# Substitutions in an antibody against a DinB family protein

A methionine sits in a loop of the target, a DinB family protein, with a leucine and a valine to one side and a run of charged and polar residues to the other. The binder is an antibody Fv modelled against this loop. All structures and outcomes here are computer predictions, and none has been measured in the laboratory.

Target: MERPIRSKAVSERQNLAEFLDYQRATILLKTHGLDSTQAATRSVTPSTLTLAGIVKHLAWVEDHWFQWIFNGVDTIEPWASAPFDQDRDWEFNTARDDDIADTRILYEQACERSRRVYEGAGLDDLSVGMRDNEPFSMRWIMLHMIEETARHAGQADLLREAIDGETGQ

Starting design: VH: EVKLVESEGGLVQPGSSMKFSCTASGFNVGNYLMAWVRQVPGKGLEWVANIRDSSSKTDYLDSLKSRFIISRDNAKNILYLQMSSLKSEDTATYYCARSDDFVPFAYWGQGTTLTVSS VL: DIVMTQSQKFMSTSVGDRVSVTCKASQNVYRVLAWYQQKPGQSPKALIYSISHRASGVPDRFTGSGSGTDFTLTINNVQSEDLAYFCQQFNSSGVTFGGGTKLEIK

Folding the sequences together gives this model.
């Protein structure tokens, strides 16, 4: 799996989009070639994080920010029926029961839905949804997605190394 | 089911203190912006205070900052409004409210009436 | 502070009519504009958020419109209840409501 380039002298939008795609590809790279048992392993004690959990979580975060928050559009399954009010970590907790190949497809499809949203929006456009009664700009959401995906990529680096010794950022 | 139930109101003299509670069910008060909104008889709605979700930062109507304190107990799932140095203009029905991702005050309690009169 | 003005305190109307309730902000509130309905003796109920989106369970006879500082709640097929409507903005500085508009149903 090859990671996309990060162009240097381009527009702010293209920089944000390419940086996010680079981190998305890194997440997929860190789960490549693992079976579902390996992906569900809590390989860095005392953390309960798993690679499968990270991928499923990021799939939810993609749809949550771009579909639910930015566009005000109901998310699809599995999020639509998820009991997040009772279990804030539902996607992490259930990921171990899924086939990792299906979870990777779920994430890839969520990323594509997200690209369609921000390709059609200006960076200063405000979300329909809010936190603490404050809306978010598309710029803020893309920065947050880069931040969150990269932090999880760093977690994935350590988890993967502990499973099979594979290193690299 | 989301429910918000305010404590019983009362009649108090000017200068008194009073504390309202709002018991929440169906959600955790620590995960949402919670607010108090009041309504003076025959007048409109007036925002009193809110407490933000994870940060617990509080915001107040400027004229009430020195006398009113919003707080919450996440373990008991209760929102509070502590009111001191009460004045006749504080006479109102007080509502507990919760935000969601779209609607600033998506859920409201039944309201509780404070009367400040000598 | 942002002032929300509903210039008409009362509006006379009849069952089945179409009514427009207006709200004016003292400065741009962007998309952060909501409408509430209140029946006598009841707590307020959210109708519209983000200028034009209906809250869950709100019938399509209620529509919101406007931008910047000027906003309208349109009520089609007015029903016989005596109801009040309030606009609301919110931002990082706080929350303000309009003074309310009460429909007087003939």
């Amino acid at each position: 799996m090859e990671r996309p380039i990060r162009s240097k002298a381009v527009s702010e939008r293209q920089n944000l989009a390419e940086f996010l795609d680079y981190q998305r590809a890194t997440i997929l790279l860190k789960t490549h070639g693992l079976d579902s048992t390996q992906a569900a392993t809590r390989s860095v004690t005392p953390s309960t994080l798993t690679l499968a959990g990270i991928v499923k979580h990021l799939a939810w975060v993609e749809d949550h920010w771009f579909q639910w928050i930015f566009n005000g559009v109901d998310t699809i399954e599995p999020w639509a029926s998820a009991p997040f009010d009772q279990d804030r970590d539902w996607e992490f907790n259930t990921a171990r029961d899924d086939d990792i190949a299906d979870t990777r497809i779920l994430y890839e499809q969520a990323c594509e839905r997200s690209r369609r949203v921000y390709e059609g929006a200006g960076l200063d456009d405000l979300s329909v949804g809010m936190r603490d009664n404050e809306p978010f700009s598309m710029r803020w959401i893309m920065l947050h997605m880069i931040e969150e995906t990269a932090r999880h990529a760093g977690q994935a680096d350590l988890l993967r190394e502990a499973i099979d010794g594979e290193t690299g950022q | 089911e989301v429910k918000l139930v305010e404590s019983e109101g009362g009649l108090v003299q000017p200068g008194s203190s009073m504390k309202f509670s709002c018991t929440a069910s169906g959600f955790n008060v620590g995960n949402y912006l919670m607010a108090w909104v009041r309504q003076v008889p025959g007048k409109g709605l007036e925002w009193v205070a809110n407490i933000r979700d994870s940060s617990s930062k509080t915001d107040y109507l400027d004229s009430l900052k020195s006398r009113f304190i919003i707080s919450r107990d996440n373990a008991k799932n209760i929102l509070y409004l502590q009111m001191s140095s009460l004045k006749s203009e504080d006479t109102a029905t007080y509502y507990c409210a919760r935000s969601d991702d779209f609607v600033p005050f998506a859920y409201w309690g039944q309201g509780t009436t404070l009367t400040v009169s000598s | 502070d942002i002032v929300m003005t509903q210039s008409q305190k009362f509006m006379s109307t009849s069952v089945g009519d179409r009514v427009s309730v207006t709200c004016k902000a003292s400065q741009n509130v962007y998309r952060v504009l909501a409408w509430y309905q209140q029946k006598p003796g009841q707590s307020p109920k959210a109708l519209i958020y983000s200028i034009s989106h209906r809250a869950s369970g709100v019938p399509d006879r209620f529509t919101g419109s406007g931008s910047g500082t000027d906003f309208t709640l349109t009520i089609n097929n007015v029903q016989s209840e005596d109801l009040a409507y309030f606009c609301q903005q919110f931002n990082s500085s706080g929350v303000t409501f309009g003074g309310g508009t009460k429909l007087e149903i003939k």

Numbering is sequential along each chain. Antibody residues are labelled heavy or light, and unlabelled residues belong to the target. Each mutant is built from the best design so far and compared with it.

## Heavy Y32H + heavy D53S

Heavy Y32, in CDR-H1, hydrogen-bonds to D85. Heavy D53, in CDR-H2, forms a salt bridge with R131 and a backbone hydrogen bond with the similarly charged D132.

The mutant scores above the starting design, and both substitutions are kept. Heavy S53 retains the backbone bond and hydrogen-bonds to R131 and D132, while heavy H32 only grazes D132. Relief of charge repulsion is a plausible reason, though neither substitution is tested alone.

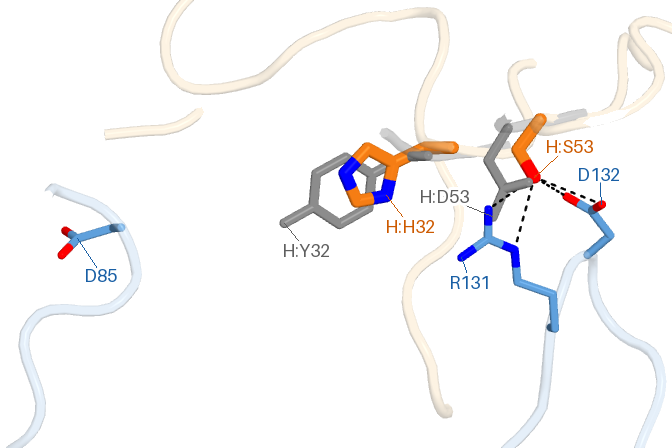
Heavy D53S + heavy Y32H near D85, R131 and D132, with old side chains gray, new ones orange and target residues blue. The close-ups each come from a single predicted structure, whose polar contacts are dashed; the discussion ignores those that don't recur across predictions.

## Heavy H32K + light R31Q

Heavy H32 brushes D132, and light R31, in CDR-L1, has only glancing contact with L126 and V128.

This pair scores far below the best design so far and is dropped. The antibody cannot be placed reliably on the target, so contacts offer no explanation.

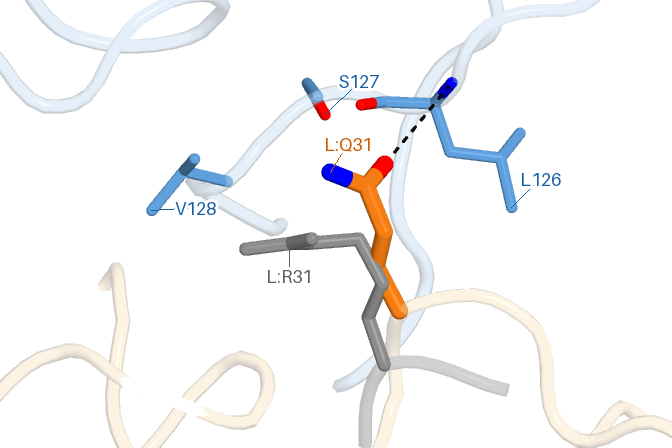
Light R31Q beside L126, S127 and V128.

## Light Y30Q + light F90Y

Light Y30, in CDR-L1, has no consistent contact at this stage. Light F90, in CDR-L3, rests against N133.

The result scores above the best design so far and replaces it. Light Q30 now lies against L126 and light Y90 against M130, while heavy D101 loses a hydrogen bond to W68. Covering the two hydrophobic side chains may outweigh that loss, but the credit belongs to the pair.

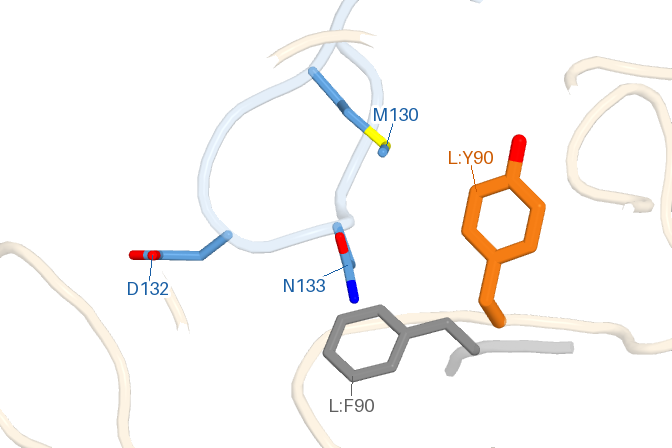
Light F90Y with M130, D132 and N133.

## Heavy S53R + light V95L

Heavy S53 hydrogen-bonds to D132, whereas light V95, in CDR-L3, makes no lasting contact.

The mutant scores below the best design so far and is set aside. Heavy R53 keeps only the backbone bond to D132 and presses against R131, where the two positive charges probably repel. Light L95 skims N133, and light Q30 gains a hydrogen bond to the L126 backbone.

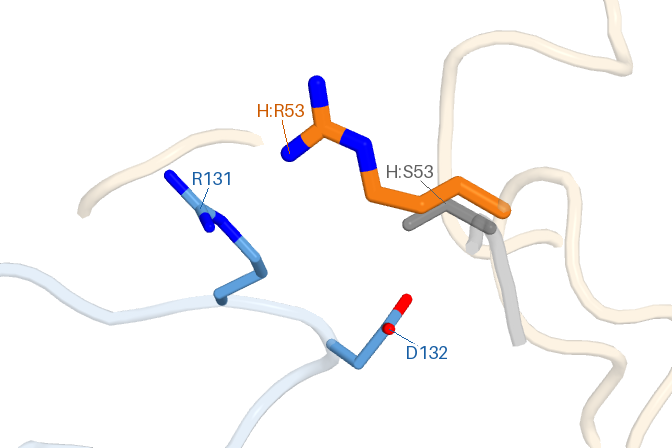
Heavy S53R next to R131 and D132.

## Heavy V103T + heavy P104V + light S92L

In CDR-H3, heavy V103 grazes M130, while heavy P104 sits against it and makes a backbone hydrogen bond to N133. Light S92 touches and hydrogen-bonds to E134.

Together these score far below the best design so far and are discarded. No dependable model of the complex emerges. Valine lacks proline's backbone restraint and leucine lacks serine's hydroxyl, so either loss could contribute.

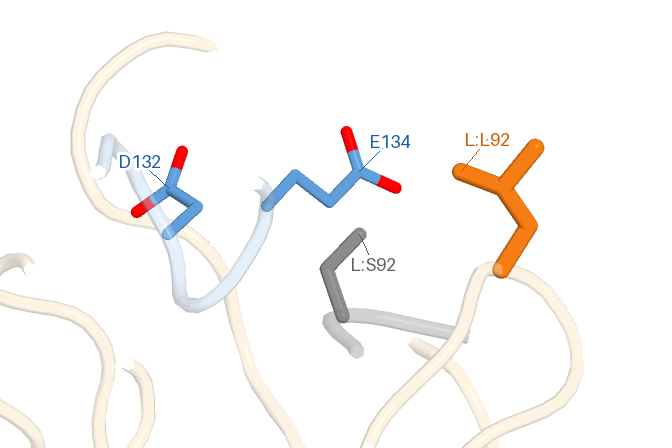
Light S92L near D132 and E134, with the mutant laid onto the earlier design's pose.

## Heavy N28T

Heavy N28, in CDR-H1, has no regular partner on the target.

The mutant scores about level with the best design so far and is not adopted. Threonine finds no partner either, which likely explains the indifference.

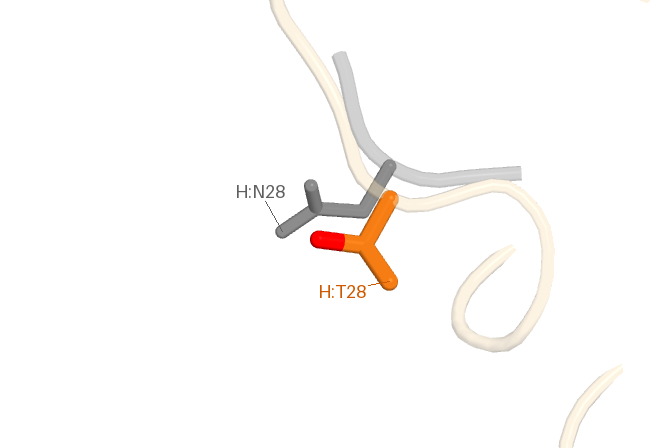
Heavy N28T, with no target residue close enough to draw.

## Heavy R52K + heavy D100T + light I51A

Heavy R52 leans on D132, heavy D100 just reaches M130, and light I51, in CDR-L2, has no stable contact.

This combination scores above the best design so far, and all three substitutions carry forward. Heavy K52 stays against D132 and adds a salt bridge to E134. Heavy T100 brushes M130 and N133, and light A51 remains unengaged. Elsewhere, light Q30 gains hydrogen bonds to the backbones of D124 and L126, and light V32 meets L126. The salt bridge and closer light-chain fit may both help, though no substitution is isolated.

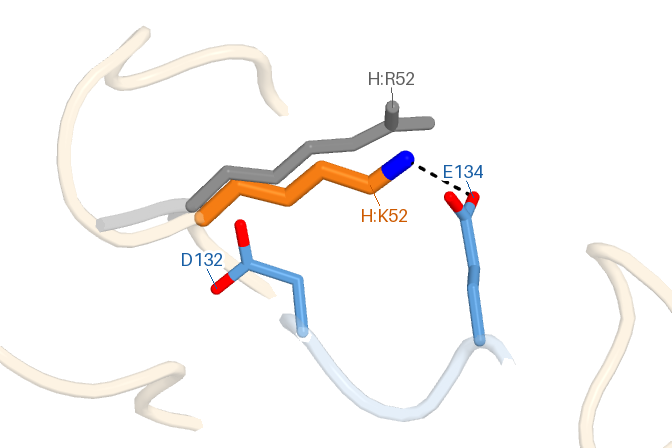
Heavy R52K with D132 and E134.

## Light V95L

Light V95, still without a steady contact, now changes alone.

The mutant scores roughly even with the best design so far, so valine stays. Leucine again only skims N133. This suggests that heavy S53R caused the earlier pair's decline, although the surrounding design has since changed.

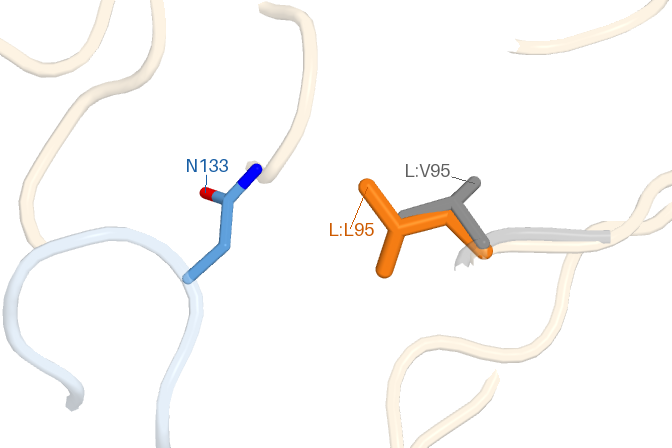
Light V95L beside N133.

## Heavy L33N + heavy F102W

Heavy L33, in CDR-H1, lies against D132 and N133. Heavy F102, in CDR-H3, nestles against W68, V128 and G129.

Scoring far below the best design so far, the pair is rejected. Heavy N33 touches only D132. Heavy W102 keeps the old partners and adds I69, and light R31 gains hydrogen bonds to the backbones of F70 and L126. These contacts do not readily explain so large a fall, though the bulkier ring or the loss of leucine's nonpolar surface might.

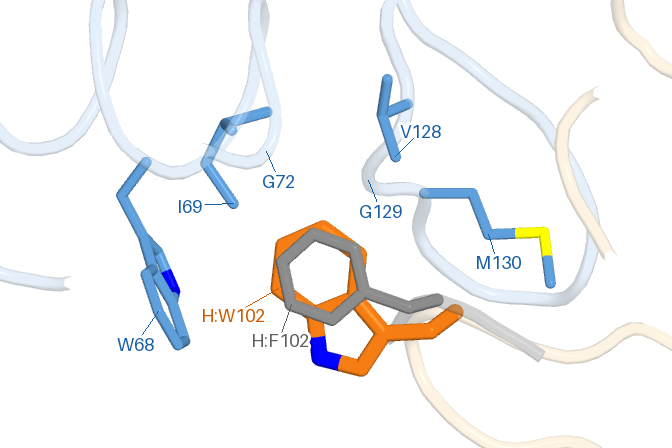
Heavy F102W among W68, I69, V128 and G129.

## Heavy D101V

Heavy D101, in CDR-H3, shares a backbone-to-backbone hydrogen bond with M130.

The valine mutant scores below the best design so far, and aspartate stays. The backbone bond survives, heavy V101 contacts W68 and G129, and heavy F102 reaches G72, but heavy P104 comes away from M130. The new packing may shift CDR-H3 at the expense of a more useful contact.

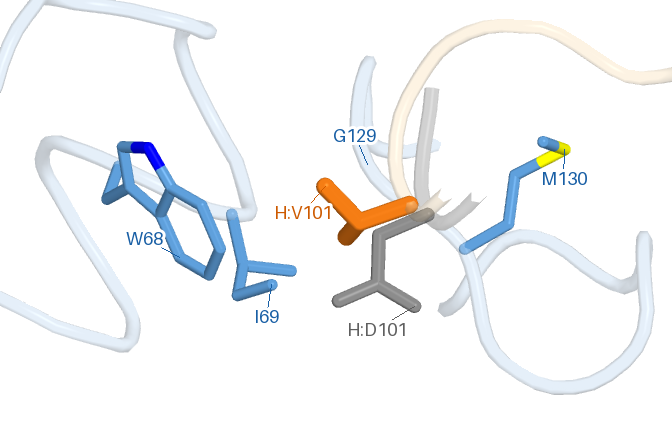
Heavy D101V with W68, I69, G129 and M130.

## Heavy F102P + heavy P104S

Heavy F102 covers W68, V128 and G129, while heavy P104 engages M130 and N133.

This mutant scores far below the best design so far and goes no further. Heavy P102 merely grazes V128, G129 and M130, and heavy S104 hydrogen-bonds to N133 but leaves M130. Heavy D101 now rests on M130 without its backbone bond. Removing the aromatic ring and relocating the proline probably disrupts both packing and loop shape.

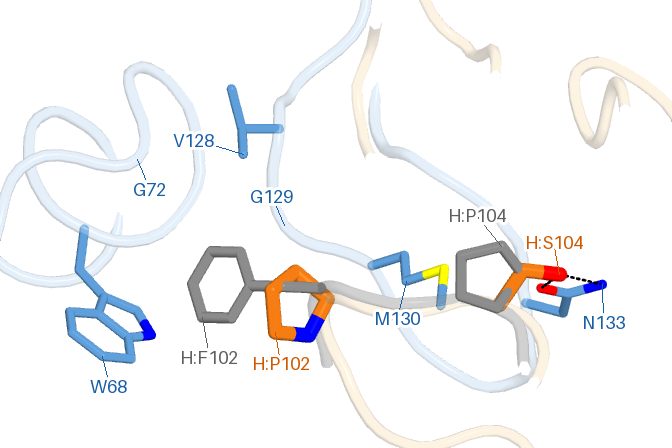
Heavy F102P + heavy P104S near W68, V128, G129, M130 and N133.

## Heavy P104R + light Y49F + light Y90F

Heavy P104 and light Y90 both contact M130, and the proline also has its backbone bond to N133. Light Y49, a framework residue, lies against V128.

The trio scores far below the best design so far and is not kept. Its placement is too uncertain to read contacts from. Every mutant replacing heavy P104 has fared badly, which suggests that the proline matters, but each carries other substitutions too.

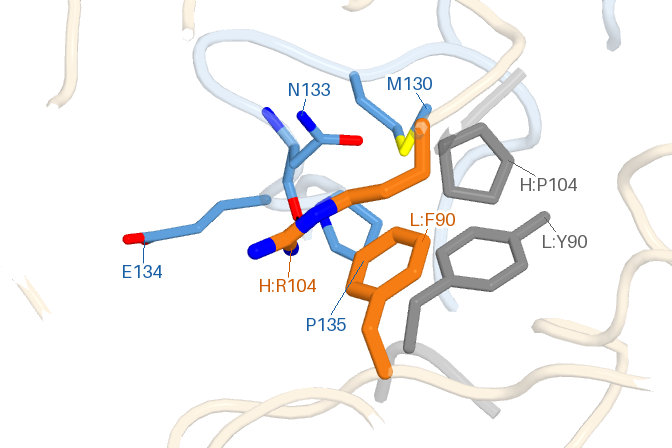
Light Y90F + heavy P104R around M130, N133, E134 and P135.

## Light N91Y

Light N91, in CDR-L3, makes only faint contact with L126.

With tyrosine here, the mutant scores above the best design so far and takes its place. Light Y91 settles against L126. This substitution earns the credit alone, probably because its broad ring covers leucine better than a small polar amide does.

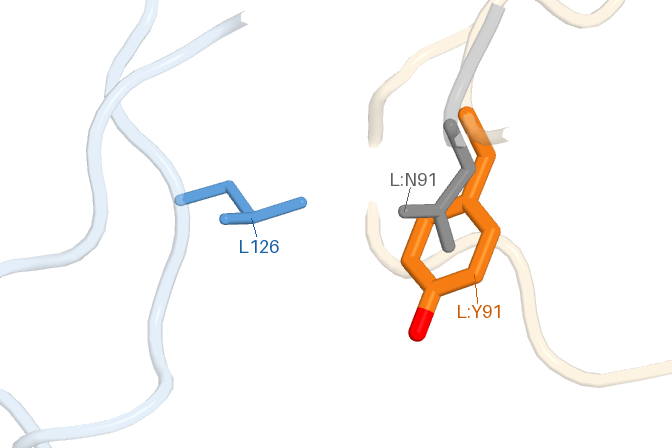
Light N91Y beside L126.

## Heavy L33R + light Y90R

Heavy L33 rests on D132 and N133, and light Y90 on M130.

The double mutant scores far below the best design so far and is dropped. Both arginines keep those partners, and light R90 adds N133. However, heavy P104 loses its hold on M130 and N133, and light V32 leaves L126. The long, charged side chains seem to displace their neighbours, despite the acidic target residues nearby.

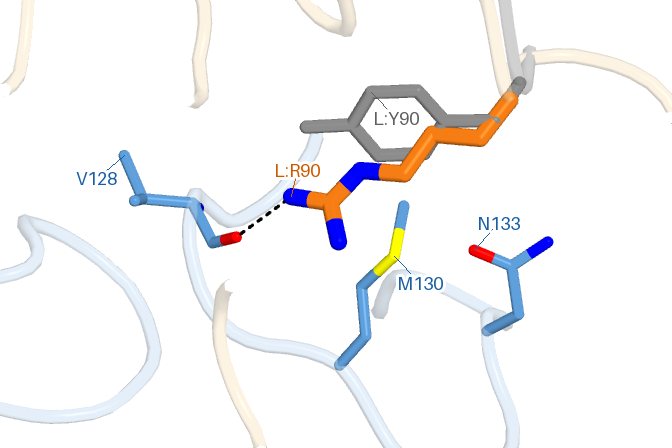
Light Y90R with V128, M130 and N133.

## The final design

The overall best carries heavy Y32H + R52K + D53S + D100T and light Y30Q + I51A + F90Y + N91Y. It scores far above the starting design, and its interface is predicted with confidence.

Final design: VH: EVKLVESEGGLVQPGSSMKFSCTASGFNVGNHLMAWVRQVPGKGLEWVANIKSSSSKTDYLDSLKSRFIISRDNAKNILYLQMSSLKSEDTATYYCARSTDFVPFAYWGQGTTLTVSS VL: DIVMTQSQKFMSTSVGDRVSVTCKASQNVQRVLAWYQQKPGQSPKALIYSASHRASGVPDRFTGSGSGTDFTLTINNVQSEDLAYFCQQYYSSGVTFGGGTKLEIK

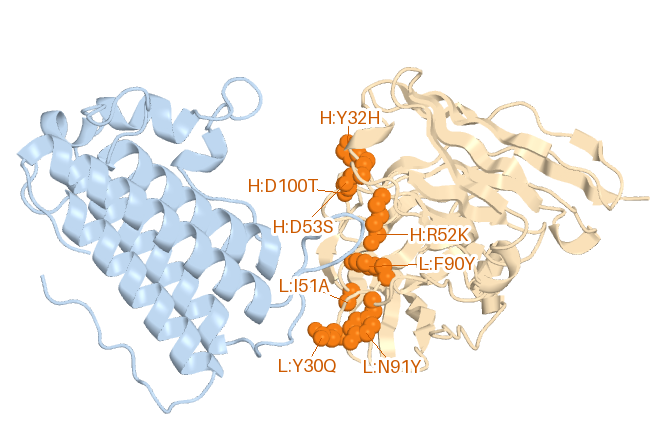
The whole final complex, with the target pale blue, the binder pale orange and side chains that differ from the start as orange spheres.

## What this target wants

The predictions favor nonpolar cover along the loop from L126 to M130. Aromatic rings supply much of it: light Y91 on L126, light Y49 on V128, light Y90 on M130, and heavy F102 across W68, V128 and G129. Heavy P104 also covers M130, while hydrogen bonds from heavy D101 and the amide-bearing light Q30 hold the target's backbone.

Along the polar stretch from R131 to E134, they favor a small, neutral hydrogen-bonding residue at heavy 53, a lysine at heavy 52 that reaches E134, and leucine retained at heavy 33. Much of this evidence comes from combined substitutions.

The predictions argue against either charge at heavy 53, valine at heavy 101, paired arginines at heavy 33 and light 90, heavy H32K + light R31Q, and combinations that replace heavy F102 or P104. Extra contacts alone do not ensure better predicted binding, especially when they loosen the fit of CDR-H3 around M130.